Exploring a nanobody interface with a GntR family regulator

Our target is a GntR family transcriptional regulator from Jiangellaceae.

Here is its sequence: MVEITTDDPRPPYVQIADDIRAQIDAGALKAGEKLPSGRELSTRYGVASMTVQRAMQLLRSEGRVVSWQGRGNFIADAGPEDSTDTAARIAWLEQAVRGLTERVDSLDARLGKADRG

And here is the starting nanobody, numbered sequentially along the chain: QVQLQESGGGLVQAGGSLRLSCTASGRLPYNYIVGWFRQAPGKDREFVAAILLAAGITDNAGSVKGRFTISRDNAKNTVYLQMNSLKPEDTAVYYCAAGAPSNSYVLEEYEYWGQGTQVTVSS

A model of the two together, with the target as the first chain:
Amino acid sequence: MVEITTDDPRPPYVQIADDIRAQIDAGALKAGEKLPSGRELSTRYGVASMTVQRAMQLLRSEGRVVSWQGRGNFIADAGPEDSTDTAARIAWLEQAVRGLTERVDSLDARLGKADRG
Amino acid sequence: QVQLQESGGGLVQAGGSLRLSCTASGRLPYNYIVGWFRQAPGKDREFVAAILLAAGITDNAGSVKGRFTISRDNAKNTVYLQMNSLKPEDTAVYYCAAGAPSNSYVLEEYEYWGQGTQVTVSS
């Protein structure tokens, strides 16, 4: 697993998702393999648990990870390659939208202080 | 509307084997679990085994662990239950079910059910 850094322009949750995706593509994580728990991933990457949850949500939306309640998260088989380019394009657009949303939320927080509590 | 159809049931002597099939009429959502349940005469329907379609991860009831193997062929929309070392207490109607339950044995949370196939194990 790669180290998450602030030198990277990508948000931390994107860095995590990219790292896990790269491990899947390289065959280091195989279909059916169980990912470490969210707590373990938070410790391993040095990030908050919400950041890991965002990364897992992105991977699930891409069909790369599937959850079994009470058992954890698992690497899915038959991922984006069955969908040709369409699933990959959707995942890229969703990632771009999430990145833009974070930037908008950051700007809103700096302009408005109404929700401090 | 997806329909499930079981097949492969029949009469077999104790110690024998059977393979049940469950075929879906269309593609199920990738996050679905397919489970096998059974109901012996005079008893409640009970969990046997389940498989997470997207990852191939399985779960087995303790009473069948080591004897029954659940597997899948996603290209055929089919899930199999290989039953080995069959015992008379395995006699039941076997049902296939599909859904996204909170736990593999929570029958009420499976969305689709087959009609069942009879398995009879004679001594």
């Amino acid at each position: 697993m790669v180290e998450i850094t602030t030198d990277d322009p990508r948000p931390p949750y994107v860095q995590i998702a990219d790292d896990i995706r790269a491990q899947i593509d390289a065959g280091a994580l195989k279909a059916g393999e169980k990912l470490p728990s969210g707590r373990e991933l938070s410790t391993r990457y040095g990030v908050a648990s919400m950041t890991v949850q965002r990364a897992m949500q992105l991977l699930r939306s891409e069909g790369r990870v599937v959850s079994w309640q009470g058992r954890g998260n698992f690497i899915a088989d038959a991922g984006p390659e069955d969908s040709t380019d369409t699933a990959a394009r959707i995942a890229w657009l969703e990632q771009a939208v999430r990145g833009l949303t974070e930037r908008v939320d950051s700007l809103d927080a700096r302009l408005g202080k109404a929700d401090r509590g | 509307q997806v329909q499930l159809q079981e097949s492969g049931g029949g009469l077999v002597q104790a110690g024998g084997s059977l393979r049940l099939s469950c075929t879906a009429s269309g593609r199920l959502p990738y996050n679905y679990i397919v489970g096998w349940f059974r109901q012996a005469p005079g008893k409640d329907r009970e969990f046997v085994a389940a498989i997470l379609l997207a990852a191939g991860i399985t779960d087995n009831a303790g009473s069948v662990k080591g004897r029954f193997t659940i597997s899948r062929d996603n290209a055929k929309n089919t899930v199999y239950l290989q039953m080995n070392s069959l015992k008379p207490e395995d006699t039941a109607v076997y049902y296939c079910a599909a859904g996204a339950p909170s736990n593999s044995y929570v029958l009420e949370e499976y969305e689709y059910w087959g009609q069942g196939t009879q398995v009879t194990v004679s001594s």

Every structure and every effect on binding we discuss is a computer prediction, not a measurement.

We begin with a nanobody variant carrying glutamine in place of Leu52 and proline in place of Ser102. Leu52, in CDR2, rests against the target's Val66 and Trp68, while Ser102, in CDR3, only grazes its Gln69. The variant ranks worse than the starting design, which remains the parent, the design we build on. No reliable pose emerges. A polar amide may suit that hydrophobic patch poorly, though the proline could also contribute.

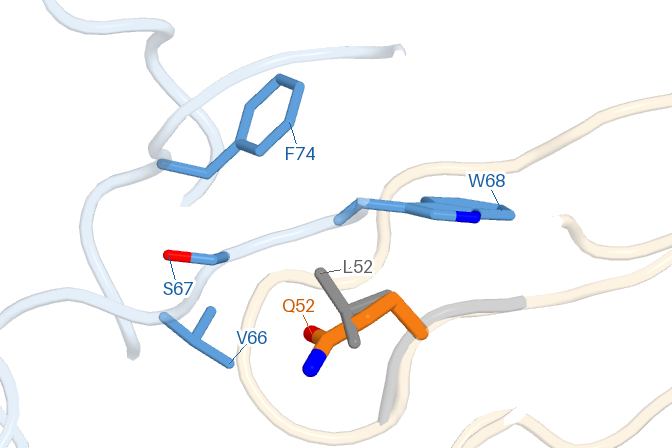
Glutamine in place of Leu52 near target Val66, Trp68 and Phe74, with the old side chain gray, the new one orange and the target's residues blue. These views use one predicted model apiece and draw its polar contacts as dashes; some don't hold up in repeat predictions, and the text doesn't count them.

Next come serine in place of Ala50 and phenylalanine in place of Leu52. Both original CDR2 residues touch the target's Trp68. Predicted binding is much weaker, and the nanobody's placement is uncertain. The ring may be too bulky here, or the hydroxyl unwelcome beside the tryptophan.

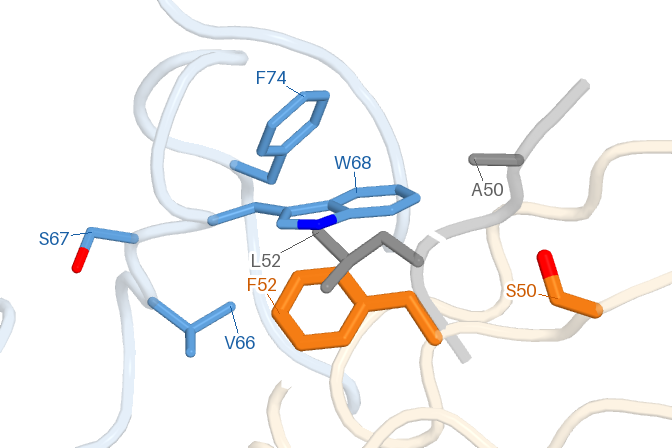
Serine in place of Ala50 and phenylalanine in place of Leu52, with target Val66, Trp68 and Phe74.

Now consider aspartate in place of Asn31, in CDR1, and phenylalanine in place of Leu53, in CDR2. Asn31 just brushes the target's Val66, and Leu53 has no lasting contact. Predicted affinity decreases. The pose shifts, yet neither position gains or loses a partner, so the contacts offer no clear explanation.

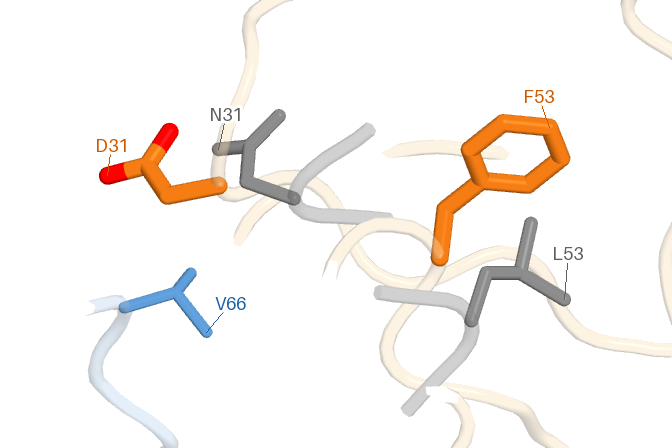
Aspartate in place of Asn31 and phenylalanine in place of Leu53, with target Val66.

Another variant has phenylalanine in place of Ile33 and valine in place of Ala54. Ile33, in CDR1, leans on the target's Trp68. Ala54, in CDR2, touches target Val66 and shares a backbone hydrogen bond with target Asp77. This pair ranks worse and yields no dependable pose. Both side chains grow, so crowding is a plausible cause.

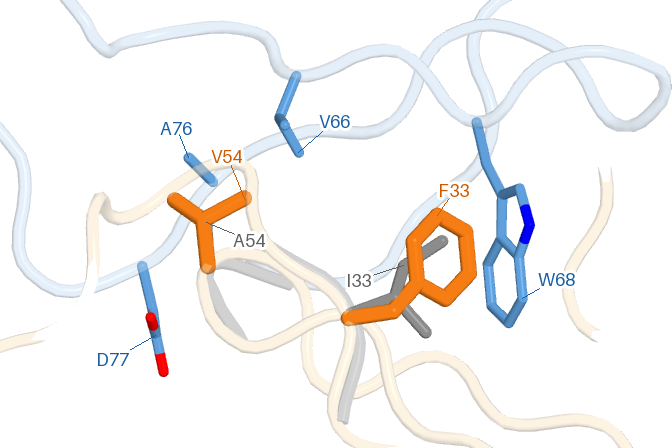
Phenylalanine in place of Ile33 and valine in place of Ala54, with target Val66, Trp68 and Asp77.

We turn to methionine in place of Tyr30, together with aspartate in place of that same Ala54. Tyr30, in CDR1, lies against the target's Gly63 and hydrogen-bonds to the backbone of its Arg60. Predicted affinity decreases sharply, with no convincing arrangement of the complex. The new carboxylate may repel the target's Asp77, and losing the flat ring may cost packing.

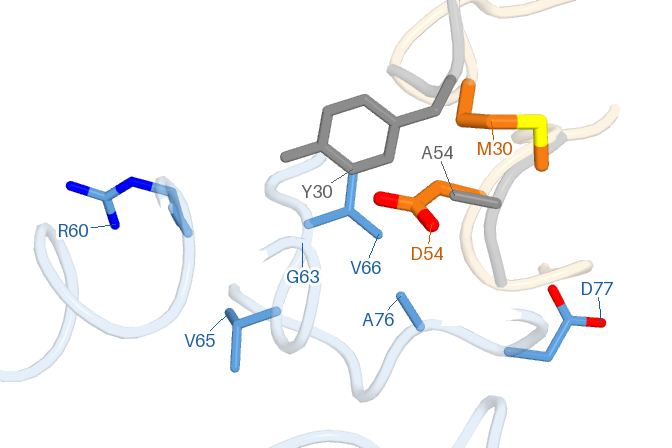
Methionine in place of Tyr30 and aspartate in place of Ala54, with target Arg60, Gly63, Val66 and Asp77.

What about aspartate in place of Tyr30 and valine in place of Ile33? The original residues cover the target's Gly63 and Trp68, respectively. Predicted binding is reduced, and the pose is again unresolved. Both substitutions remove nonpolar surface that the interface probably uses.

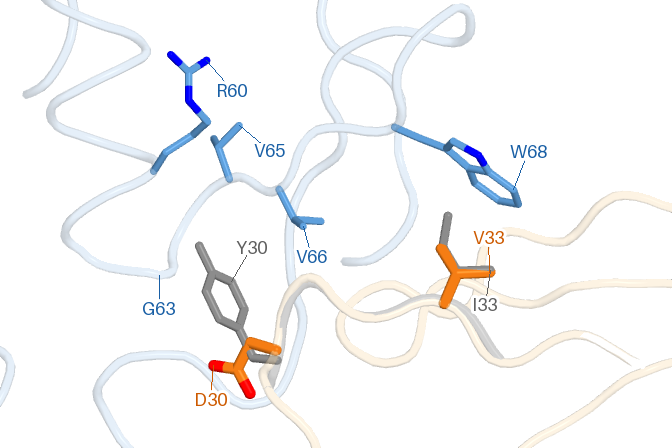
Aspartate in place of Tyr30 and valine in place of Ile33, with target Arg60, Gly63 and Trp68.

In CDR3, we have alanine in place of Pro101 and arginine in place of Leu107. Neither original residue touches the target consistently. Predicted affinity increases, and this variant becomes the parent. Ala101 now meets the target's Trp68 and makes a backbone-to-backbone hydrogen bond with its Gln69, while Arg107 finds no regular partner. Elsewhere, the nanobody's Ser102 gains a backbone hydrogen bond to Trp68, and its Asp59 forms a salt bridge with target Arg71. Proline constrains the backbone and lacks an amide hydrogen, so removing it may let the loop settle against the target. We cannot separate that from an indirect effect of the arginine.

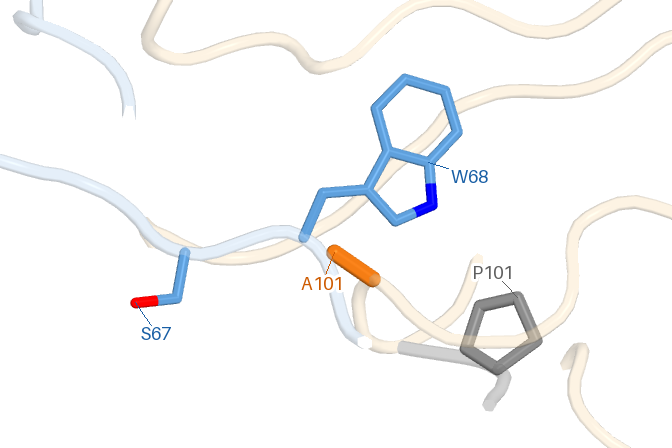
Alanine in place of Pro101, with target Ser67 and Trp68.

Back in CDR2, take valine in place of Ala50 and valine in place of Ile57. Both original residues contact the target's Trp68, and Ile57 also reaches its Gly32 and Phe74. Predicted binding is stronger, so both substitutions carry forward. The valines keep the same partners. Around them, the nanobody's Leu52 reaches target Phe74, its Ala55 gains a backbone hydrogen bond with target Gly32, and its Ser104 hydrogen-bonds to target Arg71, although its Asp59 leaves Trp68. Adding bulk at one site and trimming it at the other may seat the loop more snugly.

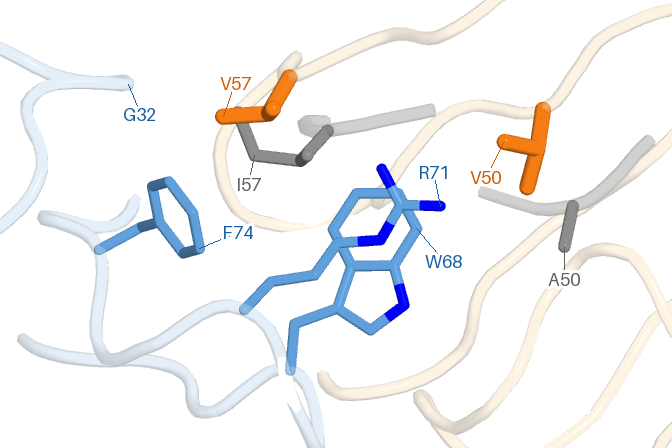
Valines in place of Ala50 and Ile57, with target Gly32, Trp68, Arg71 and Phe74.

The following variant has phenylalanine in place of Tyr30 and proline in place of Ser104. In this parent, Tyr30 touches the target's Gly63 and Val66 and hydrogen-bonds to the backbone of its Arg60 and Val65. Ser104, in CDR3, has that bond to target Arg71. Predicted binding is improved, giving us a new parent. Those hydrogen bonds disappear, but Phe30 keeps the packing and adds target Ala76, while Pro104 nestles against target Trp68 and Arg71. The nanobody's Ser102 also settles onto target Gln69. The added packing seems to outweigh the lost bonds, though either substitution could be responsible.

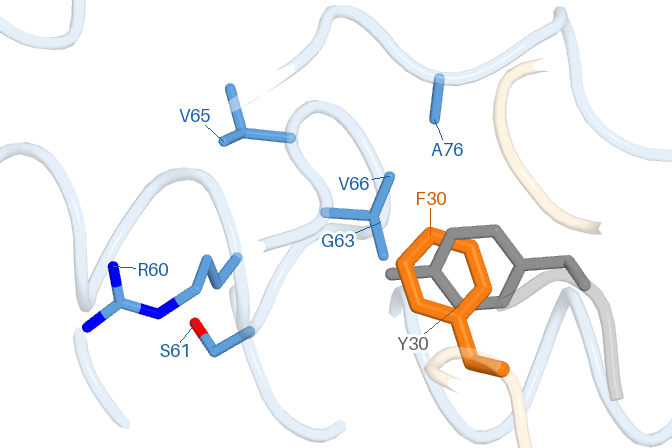
Phenylalanine in place of Tyr30, with target Arg60, Gly63, Val66 and Ala76.

Now we have serine in place of Ile33, which lies on the target's Trp68, and leucine in place of Tyr105, a CDR3 residue that hydrogen-bonds to target Arg71. The variant ranks far worse. Ser33 hydrogen-bonds to Trp68, but Leu105 makes no stable contact. The nanobody's Ala101 loses both its partners, and its Leu52 slips off target Phe74. Apparently the new polar bond cannot make up for the lost hydrophobic cover and the tyrosine's hold on Arg71.

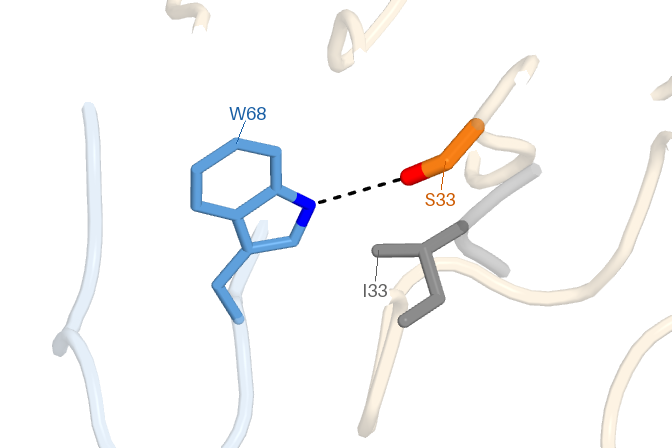
Serine in place of Ile33, with target Trp68.

Next are isoleucine in place of Phe30 and valine in place of Leu52. Phe30 covers the target's Gly63, Val66 and Ala76, and Leu52 spans its Val66, Trp68 and Phe74. The pair is predicted to be very harmful, and no trustworthy pose results. Both replacements are hydrophobic, which suggests that shape and reach matter too.

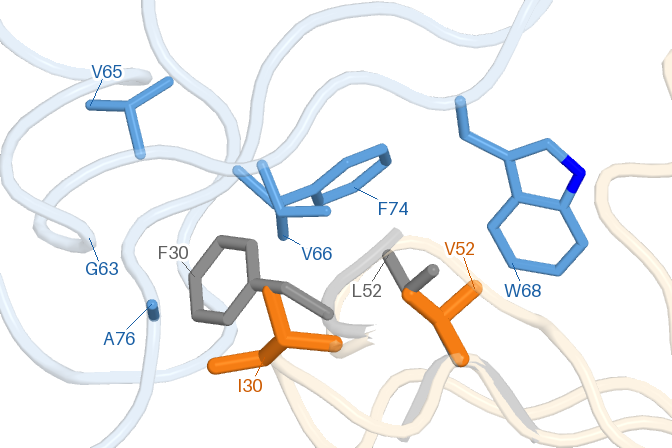
Isoleucine in place of Phe30 and valine in place of Leu52, with target Gly63, Val66, Trp68 and Phe74.

Consider lysine in place of Ile33 and arginine in place of Ser102. Both original residues engage the target's Trp68, and Ser102 also touches its Gln69. Predicted binding is weaker. Lys33 still lies against Trp68, and Arg102 hydrogen-bonds to Gln69, but the pose moves. Although the nanobody's Asp59 regains Trp68, its Ala101 loses its contacts and its Leu52 leaves target Phe74. The long, charged side chains may be displacing the loops.

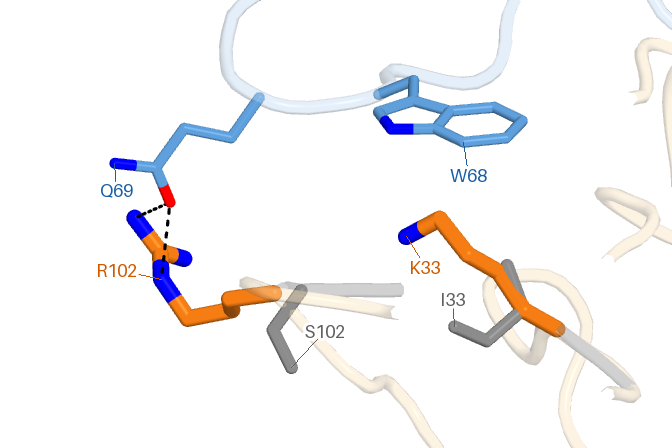
Lysine in place of Ile33 and arginine in place of Ser102, with target Trp68 and Gln69.

Then we have tyrosine in place of Arg27 and tryptophan in place of Asp59. Arg27, in CDR1, has no persistent contact, whereas Asp59, in CDR2, pairs with the target's Arg71. Predicted affinity decreases steeply, leaving the pose in doubt. Tryptophan cannot form the salt bridge and may be too large, though the tyrosine could share the blame.

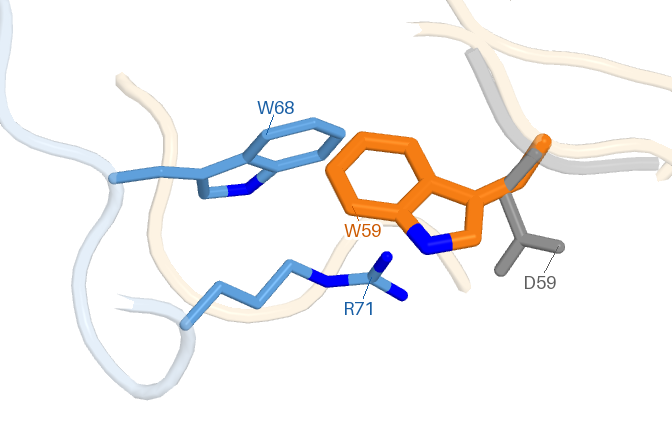
Tryptophan in place of Asp59, with target Trp68 and Arg71.

Another pairing puts asparagine in place of Arg27 and glycine in place of Ala101. Of the original residues, only Ala101 holds the target steadily, at Trp68 and Gln69. Predicted binding is greatly reduced, with no reliable placement. Glycine removes a methyl group and adds flexibility, which may unsettle CDR3. The asparagine's part is unclear.

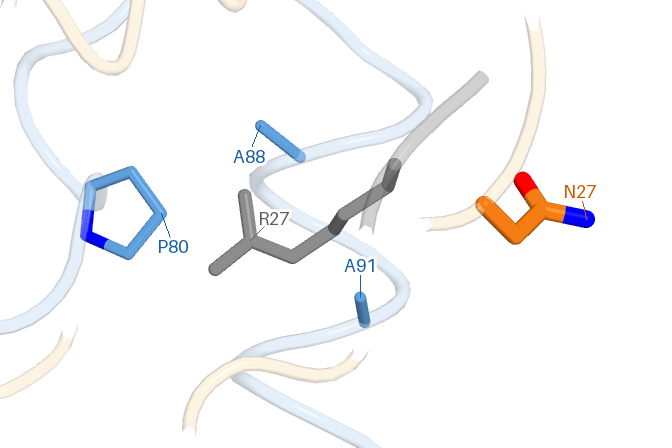
Asparagine in place of Arg27, with target Pro80, Ala88 and Ala91.

What happens with lysine in place of Asp59 and alanine in place of Ser102? Asp59 makes the salt bridge to target Arg71, and Ser102 contacts target Trp68 and Gln69. The variant ranks worse. Ala102 retains the backbone hydrogen bond to Trp68 but no longer rests on Gln69, and Lys59 has no steady partner. Reversing the charge beside an arginine probably contributes.

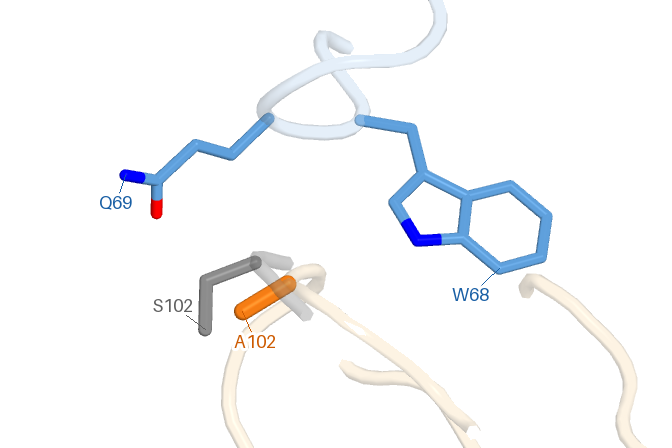
Alanine in place of Ser102, with target Trp68 and Gln69.

Now take serine in place of Arg27, which has no regular partner, and alanine in place of Leu52, which bridges the target's Val66, Trp68 and Phe74. Predicted binding is far weaker, and the complex has no well-defined pose. Alanine is probably too short to span that patch, although an effect of losing Arg27 cannot be excluded.

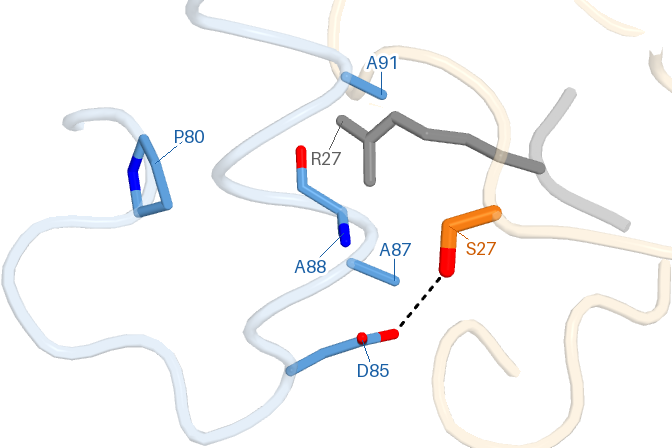
Serine in place of Arg27, with target Pro80, Asp85 and Ala88.

The best design overall therefore carries Phe30, Val50, Val57, Ala101, Pro104 and Arg107. It ranks far better than the start, and its interface is predicted with confidence.

Here is its sequence: QVQLQESGGGLVQAGGSLRLSCTASGRLPFNYIVGWFRQAPGKDREFVAVILLAAGVTDNAGSVKGRFTISRDNAKNTVYLQMNSLKPEDTAVYYCAAGAASNPYVREEYEYWGQGTQVTVSS

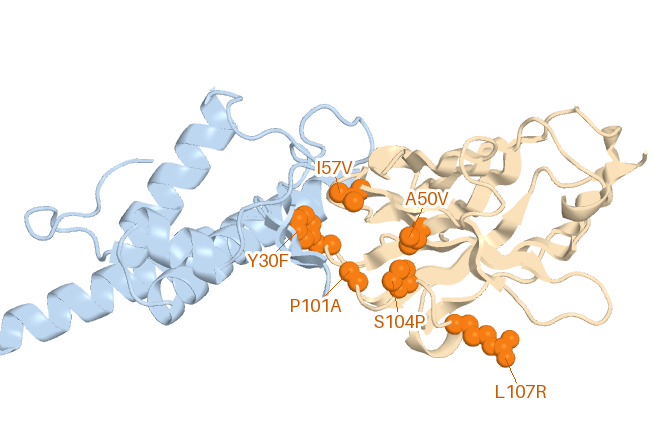
The whole final complex, with the target pale blue, the nanobody pale orange and the side chains that differ from the start as orange spheres.

So what does this target want? The predictions favor closely fitted hydrophobic cover over its strand residues Val66, Phe74 and especially Trp68. The nanobody supplies that with aliphatic side chains at Ile33, Val50, Leu52 and Val57, a compact Pro104, and an aromatic ring at position 30. Small alanines at 54 and 101 combine packing with backbone hydrogen bonds, and Ser102 adds another such bond. Around this core, the predictions favor complementary polar groups: the nanobody's acidic Asp59 and its Tyr105 meet target Arg71, while its framework Arg72 pairs with target Asp77.

They disfavor resizing nanobody residues 33 and 52 or making them polar, losing the ring at 30, enlarging 54, removing the acid at 59, and putting glycine at 101 or leucine at 105. Every variant replacing Arg27 also ranks far worse, though each alters a contact residue too. Because all the substitutions come in pairs, these preferences for individual positions remain inferences.